# Fitting an antibody to the loops of a CHY-type domain

How does an antibody grip a surface made mostly of loops, where greasy side chains lie among exposed backbone, histidines and charges? Covering nonpolar atoms is favorable, but each polar group taken out of water needs a new partner. That is the problem at this site on a CHY-type domain-containing protein from Saccharomycetales.

The target sequence: MPLVLGPVVDNETRCVHYHSSLDVIAIKFKCCGRFYPCYKCHEECETHPVEKWPKAELATAQIILCGCCKSLLTFLEYSGHGDRCMSCGANFNPGCSNHYDIYFDVEKKKERITDEI

The starting antibody Fv: VH: EVQLQESGPSLVKPSQTLSLTCSVTGDSVTSSVRSWIRKFPGNKLEYMGYINEEGDLYYHPSLKSRISITRDTSKNQYYLQLNSVTTEDTATYYCASGLLKVWGAGTTVTVSS VL: DIVLTQSPATLSVTPGDSVSLSCRASQSIDVKLHWYQQKSHESPRLLIKYADMRESGIPSRFSGSGSGTDFTLSINSVETEDFGMYFCQQGYGNKWTFGGGTKLEIK

This is the structural model for those sequences.
Amino acid sequence: MPLVLGPVVDNETRCVHYHSSLDVIAIKFKCCGRFYPCYKCHEECETHPVEKWPKAELATAQIILCGCCKSLLTFLEYSGHGDRCMSCGANFNPGCSNHYDIYFDVEKKKERITDEI
Amino acid sequence: EVQLQESGPSLVKPSQTLSLTCSVTGDSVTSSVRSWIRKFPGNKLEYMGYINEEGDLYYHPSLKSRISITRDTSKNQYYLQLNSVTTEDTATYYCASGLLKVWGAGTTVTVSS
Amino acid sequence: DIVLTQSPATLSVTPGDSVSLSCRASQSIDVKLHWYQQKSHESPRLLIKYADMRESGIPSRFSGSGSGTDFTLSINSVETEDFGMYFCQQGYGNKWTFGGGTKLEIK
């Protein structure tokens, strides 16, 4: 199981910046290969800018850690299962999709009215 | 450049409430985790608690019944209140931000009758 | 609570000496150990974060090492501006605690 850096506050990878019940993932950053709970944790701990994961790697690179079951997921596994872990069923925070373009080379989708909640 | 400055009384009587202000310049008080730390005589440091960007709080368990951290975004300040002080609360109080990277200069508070 | 024990309590050296300061944690904190310098009448200054990551602007003579329970701050060729207090701080979870400090003083 990978080491998660940053100011983590519990065993499910919540951090001082985001610790709702649904904030249960950590992300491997392309630029350094280190896991952090969020981009603010990375920004506070590292001196280099975030490098996005290239689109070609999103189906194969294991870059999302589920803090609940400790499974590693690809971006497609993470984003493609209705805001739930495909391995353990834990609920993920759907608002994380608003920050995908910080971490991943994905096309920024037009925001839909139904995206609130 | 982010700067922090503590202000408040230098002398407080036992059983009173200690109230300190941290004035933030260079960024918004809501853009970073904002902390309070104190240093006792004898060079012992104690982390007291924080208020994060979303307004969530953490308090050290030994202080939880007496401590309050709040903020005022219109004044770009955050605050420490410590109730029912004793002489054991005599310390230099610091505000700090981020991973305790940016610190204020500190303010010494003596609790004495 | 996680207790950090710093040793030695006082270290007397001549400028130019190389020194190592120890911090031992009562349980594993992985690499979540940070080092601060505090000179007289100044606020603490972050030197090293996450055991070995030097903070921006900190001279290269400062380095950190360790993981788990045993951590070391090394100063290669101490300079006169380096004298003062050194604290370790563990950042595991919310319950941040500090070590008791090591005083680095001129011999």
């Amino acid at each position: 199981m990978p080491l998660v850096l940053g100011p983590v506050v519990d065993n499910e990878t919540r951090c001082v910046h985001y610790h709702s019940s649904l904030d249960v993932i950590a992300i491997k950053f392309k630029c350094c290969g280190r896991f952090y709970p969020c981009y603010k944790c990375h920004e506070e701990c590292e001196t280099h800018p975030v490098e996005k994961w290239p689109k070609a790697e999103l189906a194969t690179a294991q870059i999302i850690l589920c803090g609940c079951c400790k499974s590693l997921l690809t971006f497609l596994e993470y984003s493609g299962h209705g805001d739930r872990c495909m391995s353990c069923g834990a609920n993920f925070n759907p608002g994380c999709s608003n920050h995908y373009d910080i971490y991943f080379d994905v096309e920024k989708k037009k925001e839909r009215i139904t995206d609130e909640i | 450049e982010v700067q922090l400055q503590e202000s408040g009384p230098s002398l407080v009587k036992p059983s009173q409430t200690l109230s300190l202000t941290c004035s933030v310049t260079g960024d918004s008080v809501t853009s970073s985790v904002r902390s309070w730390i104190r240093k006792f005589p004898g060079n012992k440091l104690e982390y007291m608690g924080y208020i994060n960007e979303e307004g969530d709080l953490y308090y050290h368990p030994s202080l939880k019944s007496r401590i309050s951290i709040t903020r005022d975004t219109s004044k770009n300040q955050y605050y420490l209140q410590l109730n029912s002080v004793t002489t054991e609360d005599t310390a230099t109080y610091y505000c700090a931000s981020g991973l305790l990277k940016v610190w204020g200069a500190g303010t010494t508070v003596t609790v004495s009758s | 609570d996680i207790v950090l024990t710093q040793s030695p309590a006082t270290l007397s050296v001549t400028p130019g000496d190389s020194v190592s300061l120890s911090c031992r944690a009562s349980q594993s904190i992985d690499v979540k150990l940070h080092w601060y310098q505090q000179k007289s009448h100044e606020s603490p200054r972050l030197l090293i974060k996450y055991a070995d990551m030097r903070e921006s602007g900190i001279p290269s003579r400062f380095s950190g090492s360790g993981s788990g329970t045993d951590f070391t701050l090394s100063i290669n060729s101490v300079e006169t501006e380096d004298f003062g207090m050194y604290f370790c701080q563990q950042g595991y979870g919310n319950k941040w605690t500090f070590g008791g400090g090591t005083k680095l003083e001129i011999k």

The structures and binding effects described here are all computed, and none is measured. Residues are numbered sequentially along each chain, with no antibody numbering scheme.

The site takes in target loops at Leu3 to Asn11 and Val16 to His19, helical residues Lys40, Glu44 and Cys45, and the adjoining Glu46 and Thr47. Each variant is built on and compared with the reference, meaning the best design up to that point.

## The heavy chain near target Val16 and Glu44

The first variant changes heavy-chain valine 33 to threonine, heavy-chain glycine 98 to arginine and light-chain tyrosine 92 to asparagine. Val33, in CDR-H1, rests on target Val16, while Gly98 and Tyr92 only graze target Glu44 and Asn11, respectively. The variant is predicted to be a looser binder than the reference and is dropped. Its placement on the target is uncertain, so neither new contacts nor blame can be assigned.

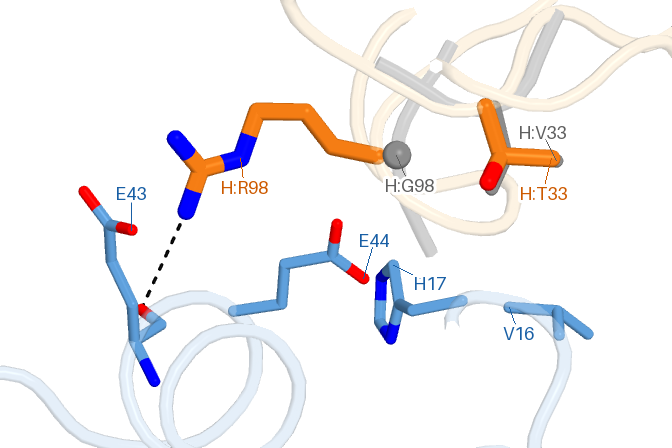
Heavy-chain valine 33 to threonine and glycine 98 to arginine near target Val16, His17, Glu43 and Glu44, with old side chains gray, new ones orange and target residues blue. Here and below, any dashes link polar atoms that lie close in one sampled model; only those that persist from model to model count as bonds in the text.

Next come heavy-chain serine 32 to tyrosine and tyrosine 50 to asparagine. Ser32 brushes target Glu44, and Tyr50, in CDR-H2, lies against target Val16. This variant is predicted to bind worse and is set aside. Again no reliable structure emerges. Losing the ring over Val16 could be costly, but so could the added bulk at position 32.

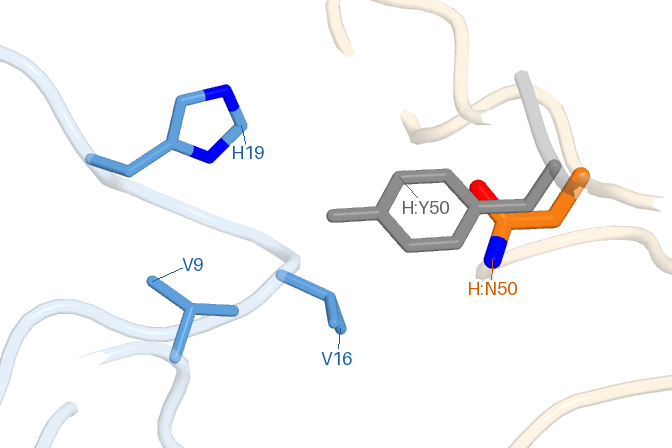
Heavy-chain tyrosine 50 to asparagine, with target Val9, Val16 and His19.

Heavy-chain serine 31 to threonine alters a CDR-H1 residue with no lasting target contact. The expected affinity is about level with the reference, so Ser31 stays. Threonine also fails to engage the target, which probably explains why its extra methyl group matters little.

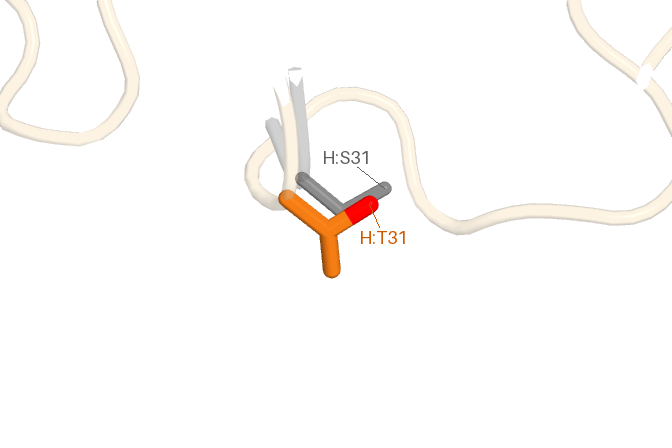
Heavy-chain serine 31 to threonine, with no target residue near enough to draw.

## Along the target's N-terminal stretch

Light-chain glycine 93 to leucine changes a CDR-L3 residue that skims target Val8 and Val9. The modelled binding is tighter, and this variant becomes the reference. Leu93 settles against target Val9 and Asp10. The likely benefit is that a nonpolar side chain now covers surface that glycine leaves open.

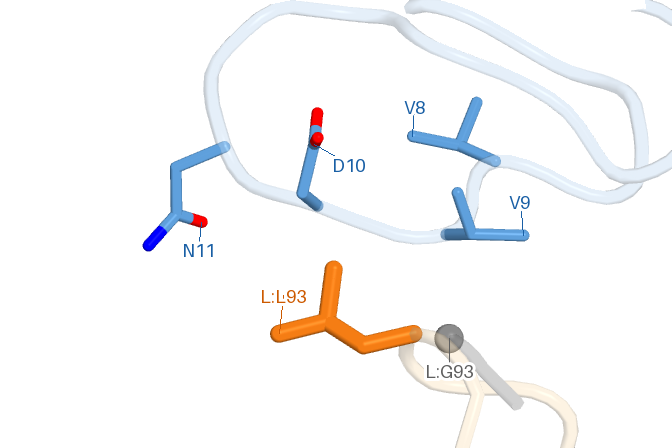
Light-chain glycine 93 to leucine, with target Val8, Val9, Asp10 and Asn11.

Light-chain leucine 93 to valine then changes that same side chain on target Val9 and Asp10. The valine variant is predicted to bind worse, so leucine remains. The complex cannot be modelled with confidence. Valine is shorter and branches next to the backbone, so it may lack the reach or shape this position needs.

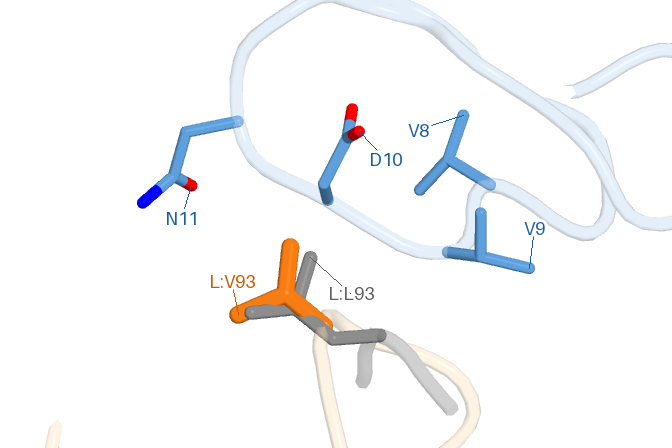
Light-chain leucine 93 to valine, with target Val8, Val9, Asp10 and Asn11.

The next variant pairs heavy-chain leucine 99 to phenylalanine with light-chain serine 56 to aspartate. Leu99, in CDR-H3, contacts target Pro7, and Ser56, in CDR-L2, just reaches target Thr47. Predicted affinity is roughly unchanged, and neither mutation is kept. Phe99 touches both Pro7 and Val16, Asp56 meets Thr47, and light-chain Leu93 extends to target Asn11. More contact evidently need not improve a prediction.

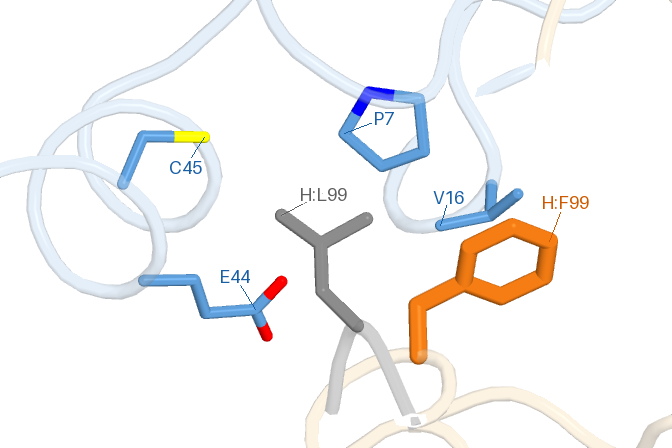
Heavy-chain leucine 99 to phenylalanine, with target Pro7, Val16, Glu44 and Cys45.

In CDR-L1, light-chain aspartate 30 to glutamine accompanies lysine 32 to valine. Asp30 has no persistent contact in the current reference, while Lys32 hydrogen-bonds to the backbone of target Val4 and Gly6. The binder is predicted to be tighter and becomes the new reference.

Gln30 now leans on target Leu3, and Val32 only brushes Gly6. Heavy-chain Tyr50 gains contact with target His19, and light-chain Tyr92 with target Val8. Meanwhile light-chain Val31 leaves Leu3, and light-chain Tyr50 loses its hydrogen bond to the Gly6 backbone. Removing two charges may make this surface cheaper to bury, though neither mutation can be credited alone.

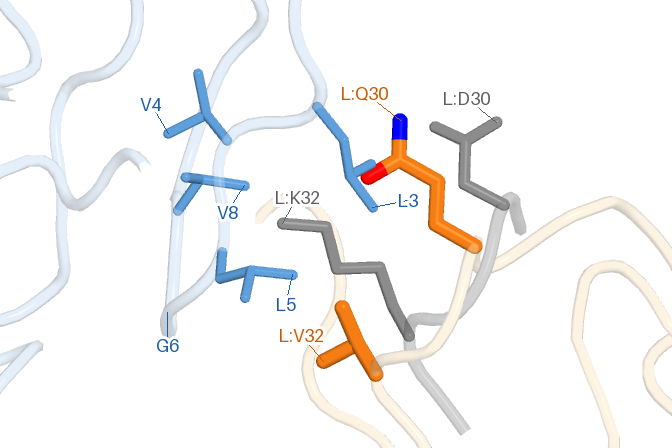
Light-chain lysine 32 to valine and aspartate 30 to glutamine, with target Leu3, Val4, Leu5, Gly6 and Val8.

## CDR-H2 and the target's histidine loop

Heavy-chain tyrosine 50 to methionine is combined with heavy-chain leucine 99 to asparagine. Tyr50 covers target Val16 and His19, and Leu99 touches target Pro7 and Glu44. The variant is predicted to bind much worse and is discarded. No dependable binding geometry is found. Giving up a rigid ring while making a nonpolar contact polar may unsettle both patches, but the two effects cannot be separated.

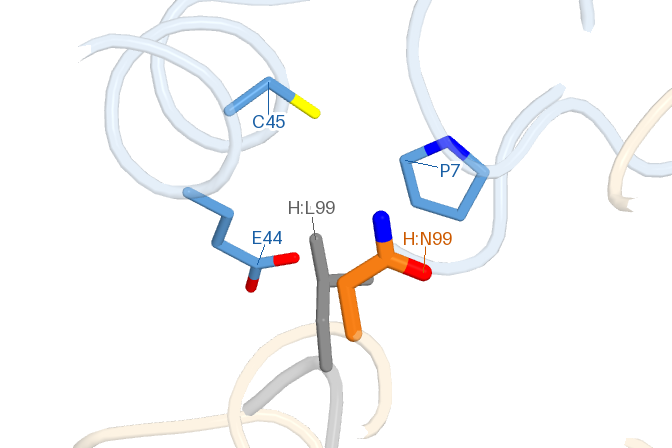
Heavy-chain leucine 99 to asparagine, with target Pro7, Glu44 and Cys45.

Heavy-chain glutamate 54 to phenylalanine changes the CDR-H2 residue lying against target Tyr18. A large loss in affinity is predicted, and Glu54 stays.

Phe54 still touches Tyr18, but heavy-chain Asn52 loses its hydrogen bond to the target His17 backbone, and light-chain Tyr92 leaves target Val8. Light-chain Val31 and Tyr50 recover their contacts with target Leu3 and Gly6. The bulky ring may displace CDR-H2, although these shifts do not fully explain so large a loss.

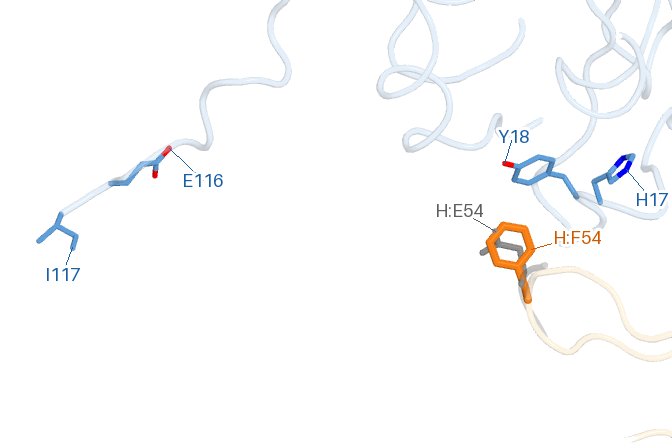
Heavy-chain glutamate 54 to phenylalanine, with target His17, Tyr18, Glu116 and Ile117.

Heavy-chain tyrosine 50 to arginine replaces only the ring that spans target Val16 and His19. The computed binding is looser, so tyrosine is retained.

Arg50 keeps Val16 but releases His19, which hydrogen-bonds to heavy-chain Asp56. Heavy-chain Glu53 loses its salt bridge to target Lys40, and Glu54 leaves target Tyr18. The light chain again gives up Val8 and regains its Leu3 and Gly6 contacts. A flexible, charged side chain seems to seat CDR-H2 less well than tyrosine does.

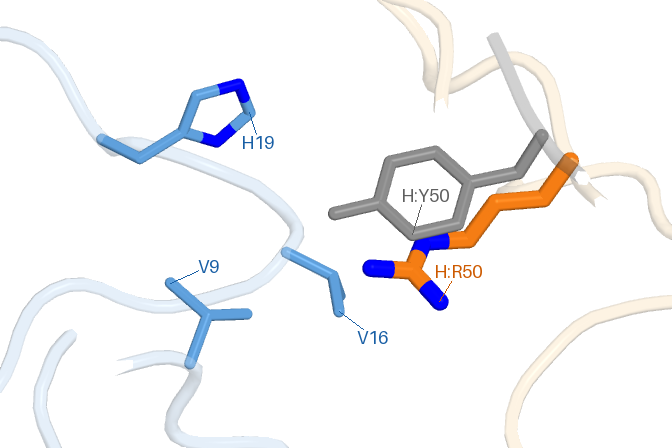
Heavy-chain tyrosine 50 to arginine, with target Val9, Val16 and His19.

## Across both chains

Three light-chain mutations come together: isoleucine 29 to valine, valine 32 to tyrosine and leucine 93 to phenylalanine. Ile29 has no regular target contact, and Val32 grazes target Gly6. Leu93 rests on target Val9 and Asp10 and shares a backbone hydrogen bond with Val8. The variant is predicted to bind about as well, and the reference stands.

Val29 stays clear of the target. Tyr32 hydrogen-bonds to the Val4 backbone and touches Val8, while Phe93 covers Val9, Asp10 and Asn11 without the backbone bond. Other light-chain residues gain contacts at target Leu3, Leu5 and Gly6, but CDR-H2 loses contacts at target His17, Tyr18 and His19. Gains on one side plausibly cancel losses on the other.

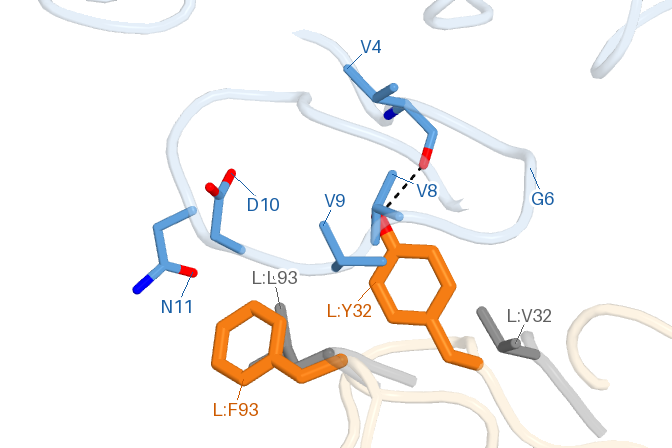
Light-chain leucine 93 to phenylalanine and valine 32 to tyrosine, with target Val4, Gly6, Val8, Val9, Asp10 and Asn11.

Heavy-chain tyrosine 50 to tryptophan is paired with light-chain lysine 49 to methionine. Tyr50 lies on target Val16 and His19. Lys49, a framework residue, touches target Cys45 and hydrogen-bonds to the Glu44 backbone. Affinity is expected to fall, and both mutations are dropped.

Trp50 holds only Val16, and Met49 only Cys45. Heavy-chain Asp56 and Lys101 form hydrogen bonds to His19 and the Glu44 backbone, respectively, and light-chain Val31 returns to target Leu3. However, CDR-H2 loses its links to target His17, Tyr18 and Lys40. The resemblance to the arginine variant suggests that tryptophan also fits poorly, though Met49 may contribute.

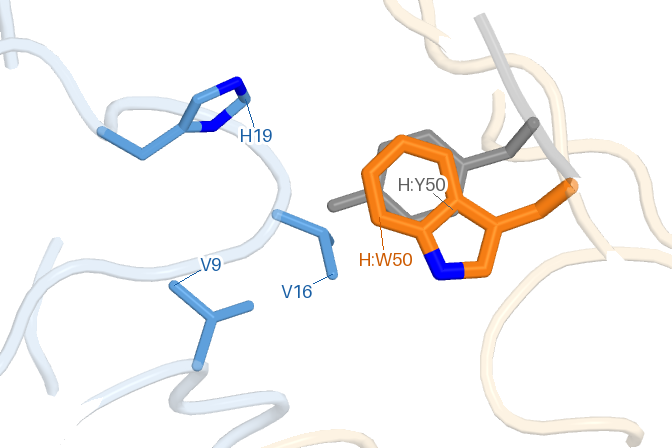
Heavy-chain tyrosine 50 to tryptophan, with target Val9, Val16 and His19.

Light-chain glycine 91 to asparagine alters a CDR-L3 residue at the fringe of target Val8. Binding is predicted to tighten, and the mutation joins the reference. Asn91 only grazes target Pro7 and Val8, and light-chain Leu93 loses its contact with Val9, so the contacts do not explain the gain. Replacing glycine might stiffen the loop.

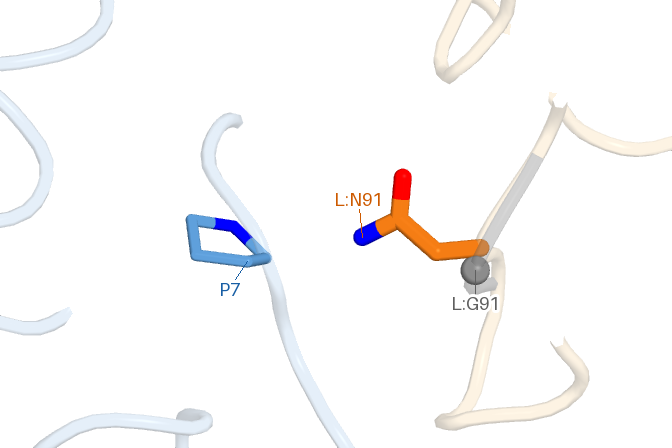
Light-chain glycine 91 to asparagine, with target Pro7.

On the heavy chain, glutamate 54 to proline comes with aspartate 56 to glycine and leucine 99 to alanine. Glu54 touches target Tyr18, Asp56 touches His19, and Leu99 now reaches Pro7, Val16 and Glu44. The variant is predicted to bind better, and all three mutations are carried forward.

Pro54 keeps the Tyr18 contact, while Gly56 and Ala99 merely skim His19 and Glu44, respectively. Heavy-chain Tyr50 and Asn52 both gain hydrogen bonds to His19, as light-chain Gln30 and Tyr50 slip off target Leu3 and Gly6. Proline may shape the turn, and smaller side chains may let the histidine loop approach more closely, but the gain belongs to the set.

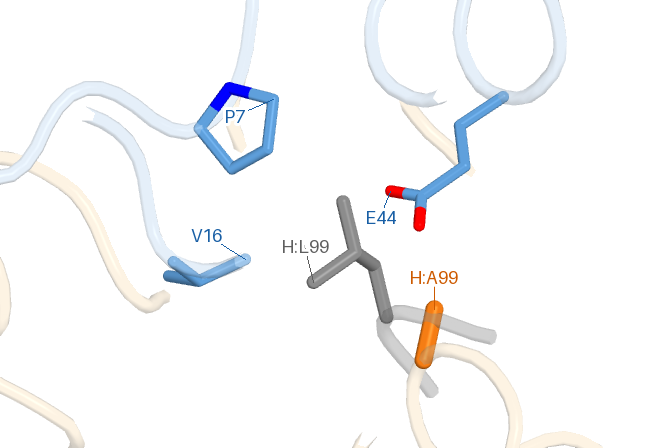
Heavy-chain leucine 99 to alanine, with target Pro7, Val16 and Glu44.

Heavy-chain tyrosine 50 to aspartate changes a residue that now covers target Val16 and His19 and also hydrogen-bonds to His19. The predicted affinity drops sharply, and tyrosine stays. The model gives no trustworthy arrangement of the complex. A short carboxylate probably cannot span both residues and would place a charge beside nonpolar Val16.

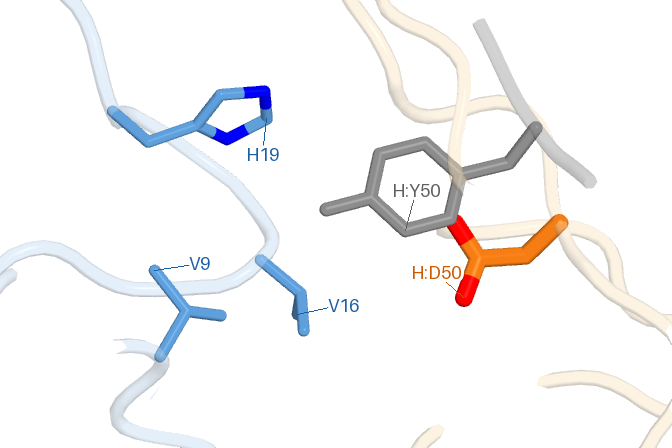
Heavy-chain tyrosine 50 to aspartate, with target Val9, Val16 and His19.

## What the site asks of a binder

The best design overall carries light-chain Gln30, Val32, Asn91 and Leu93 with heavy-chain Pro54, Gly56 and Ala99. It is predicted to bind far better than the starting antibody, and its interface is modelled with confidence.

Its sequence: VH: EVQLQESGPSLVKPSQTLSLTCSVTGDSVTSSVRSWIRKFPGNKLEYMGYINEPGGLYYHPSLKSRISITRDTSKNQYYLQLNSVTTEDTATYYCASGALKVWGAGTTVTVSS VL: DIVLTQSPATLSVTPGDSVSLSCRASQSIQVVLHWYQQKSHESPRLLIKYADMRESGIPSRFSGSGSGTDFTLSINSVETEDFGMYFCQQNYLNKWTFGGGTKLEIK

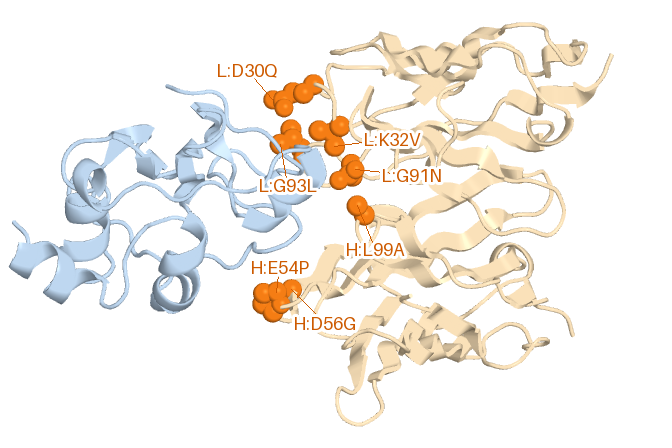
The whole final complex, with the target pale blue, the binder pale orange and side chains that differ from the start as orange spheres.

At the histidine loop, the predictions favor tyrosine at heavy-chain position 50, with its ring over target Val16 and His19 and a hydrogen bond to His19. Every variant that replaces it fares worse, though only arginine and aspartate are tested alone. Beside it, heavy-chain Asn52 offers a compact polar partner for His19 and the backbone of Val16 and His17. Heavy-chain Glu53 pairs with target Lys40, and Pro54 rests on Tyr18.

Along the N-terminal stretch, the predictions favor leucine at light-chain position 93, touching target Asp10 and sharing a backbone hydrogen bond with Val8. Its neighbors Tyr92 and Asn94 cover Val8 and Val9, and asparagine is preferred to glycine at 91. At the helix, light-chain Tyr50 hydrogen-bonds to target Glu44 and lies on Cys45, while light-chain Met53 adds nonpolar contact with Cys45 and Glu46.

Two changes are favored only as sets: uncharged residues at light-chain 30 and 32, and compact ones at heavy-chain 54, 56 and 99. The predictions argue against charge at heavy-chain 50, phenylalanine at heavy-chain 54 and valine at light-chain 93. They also give no advantage to extra light-chain contact that comes at the cost of the hold on the histidine loop.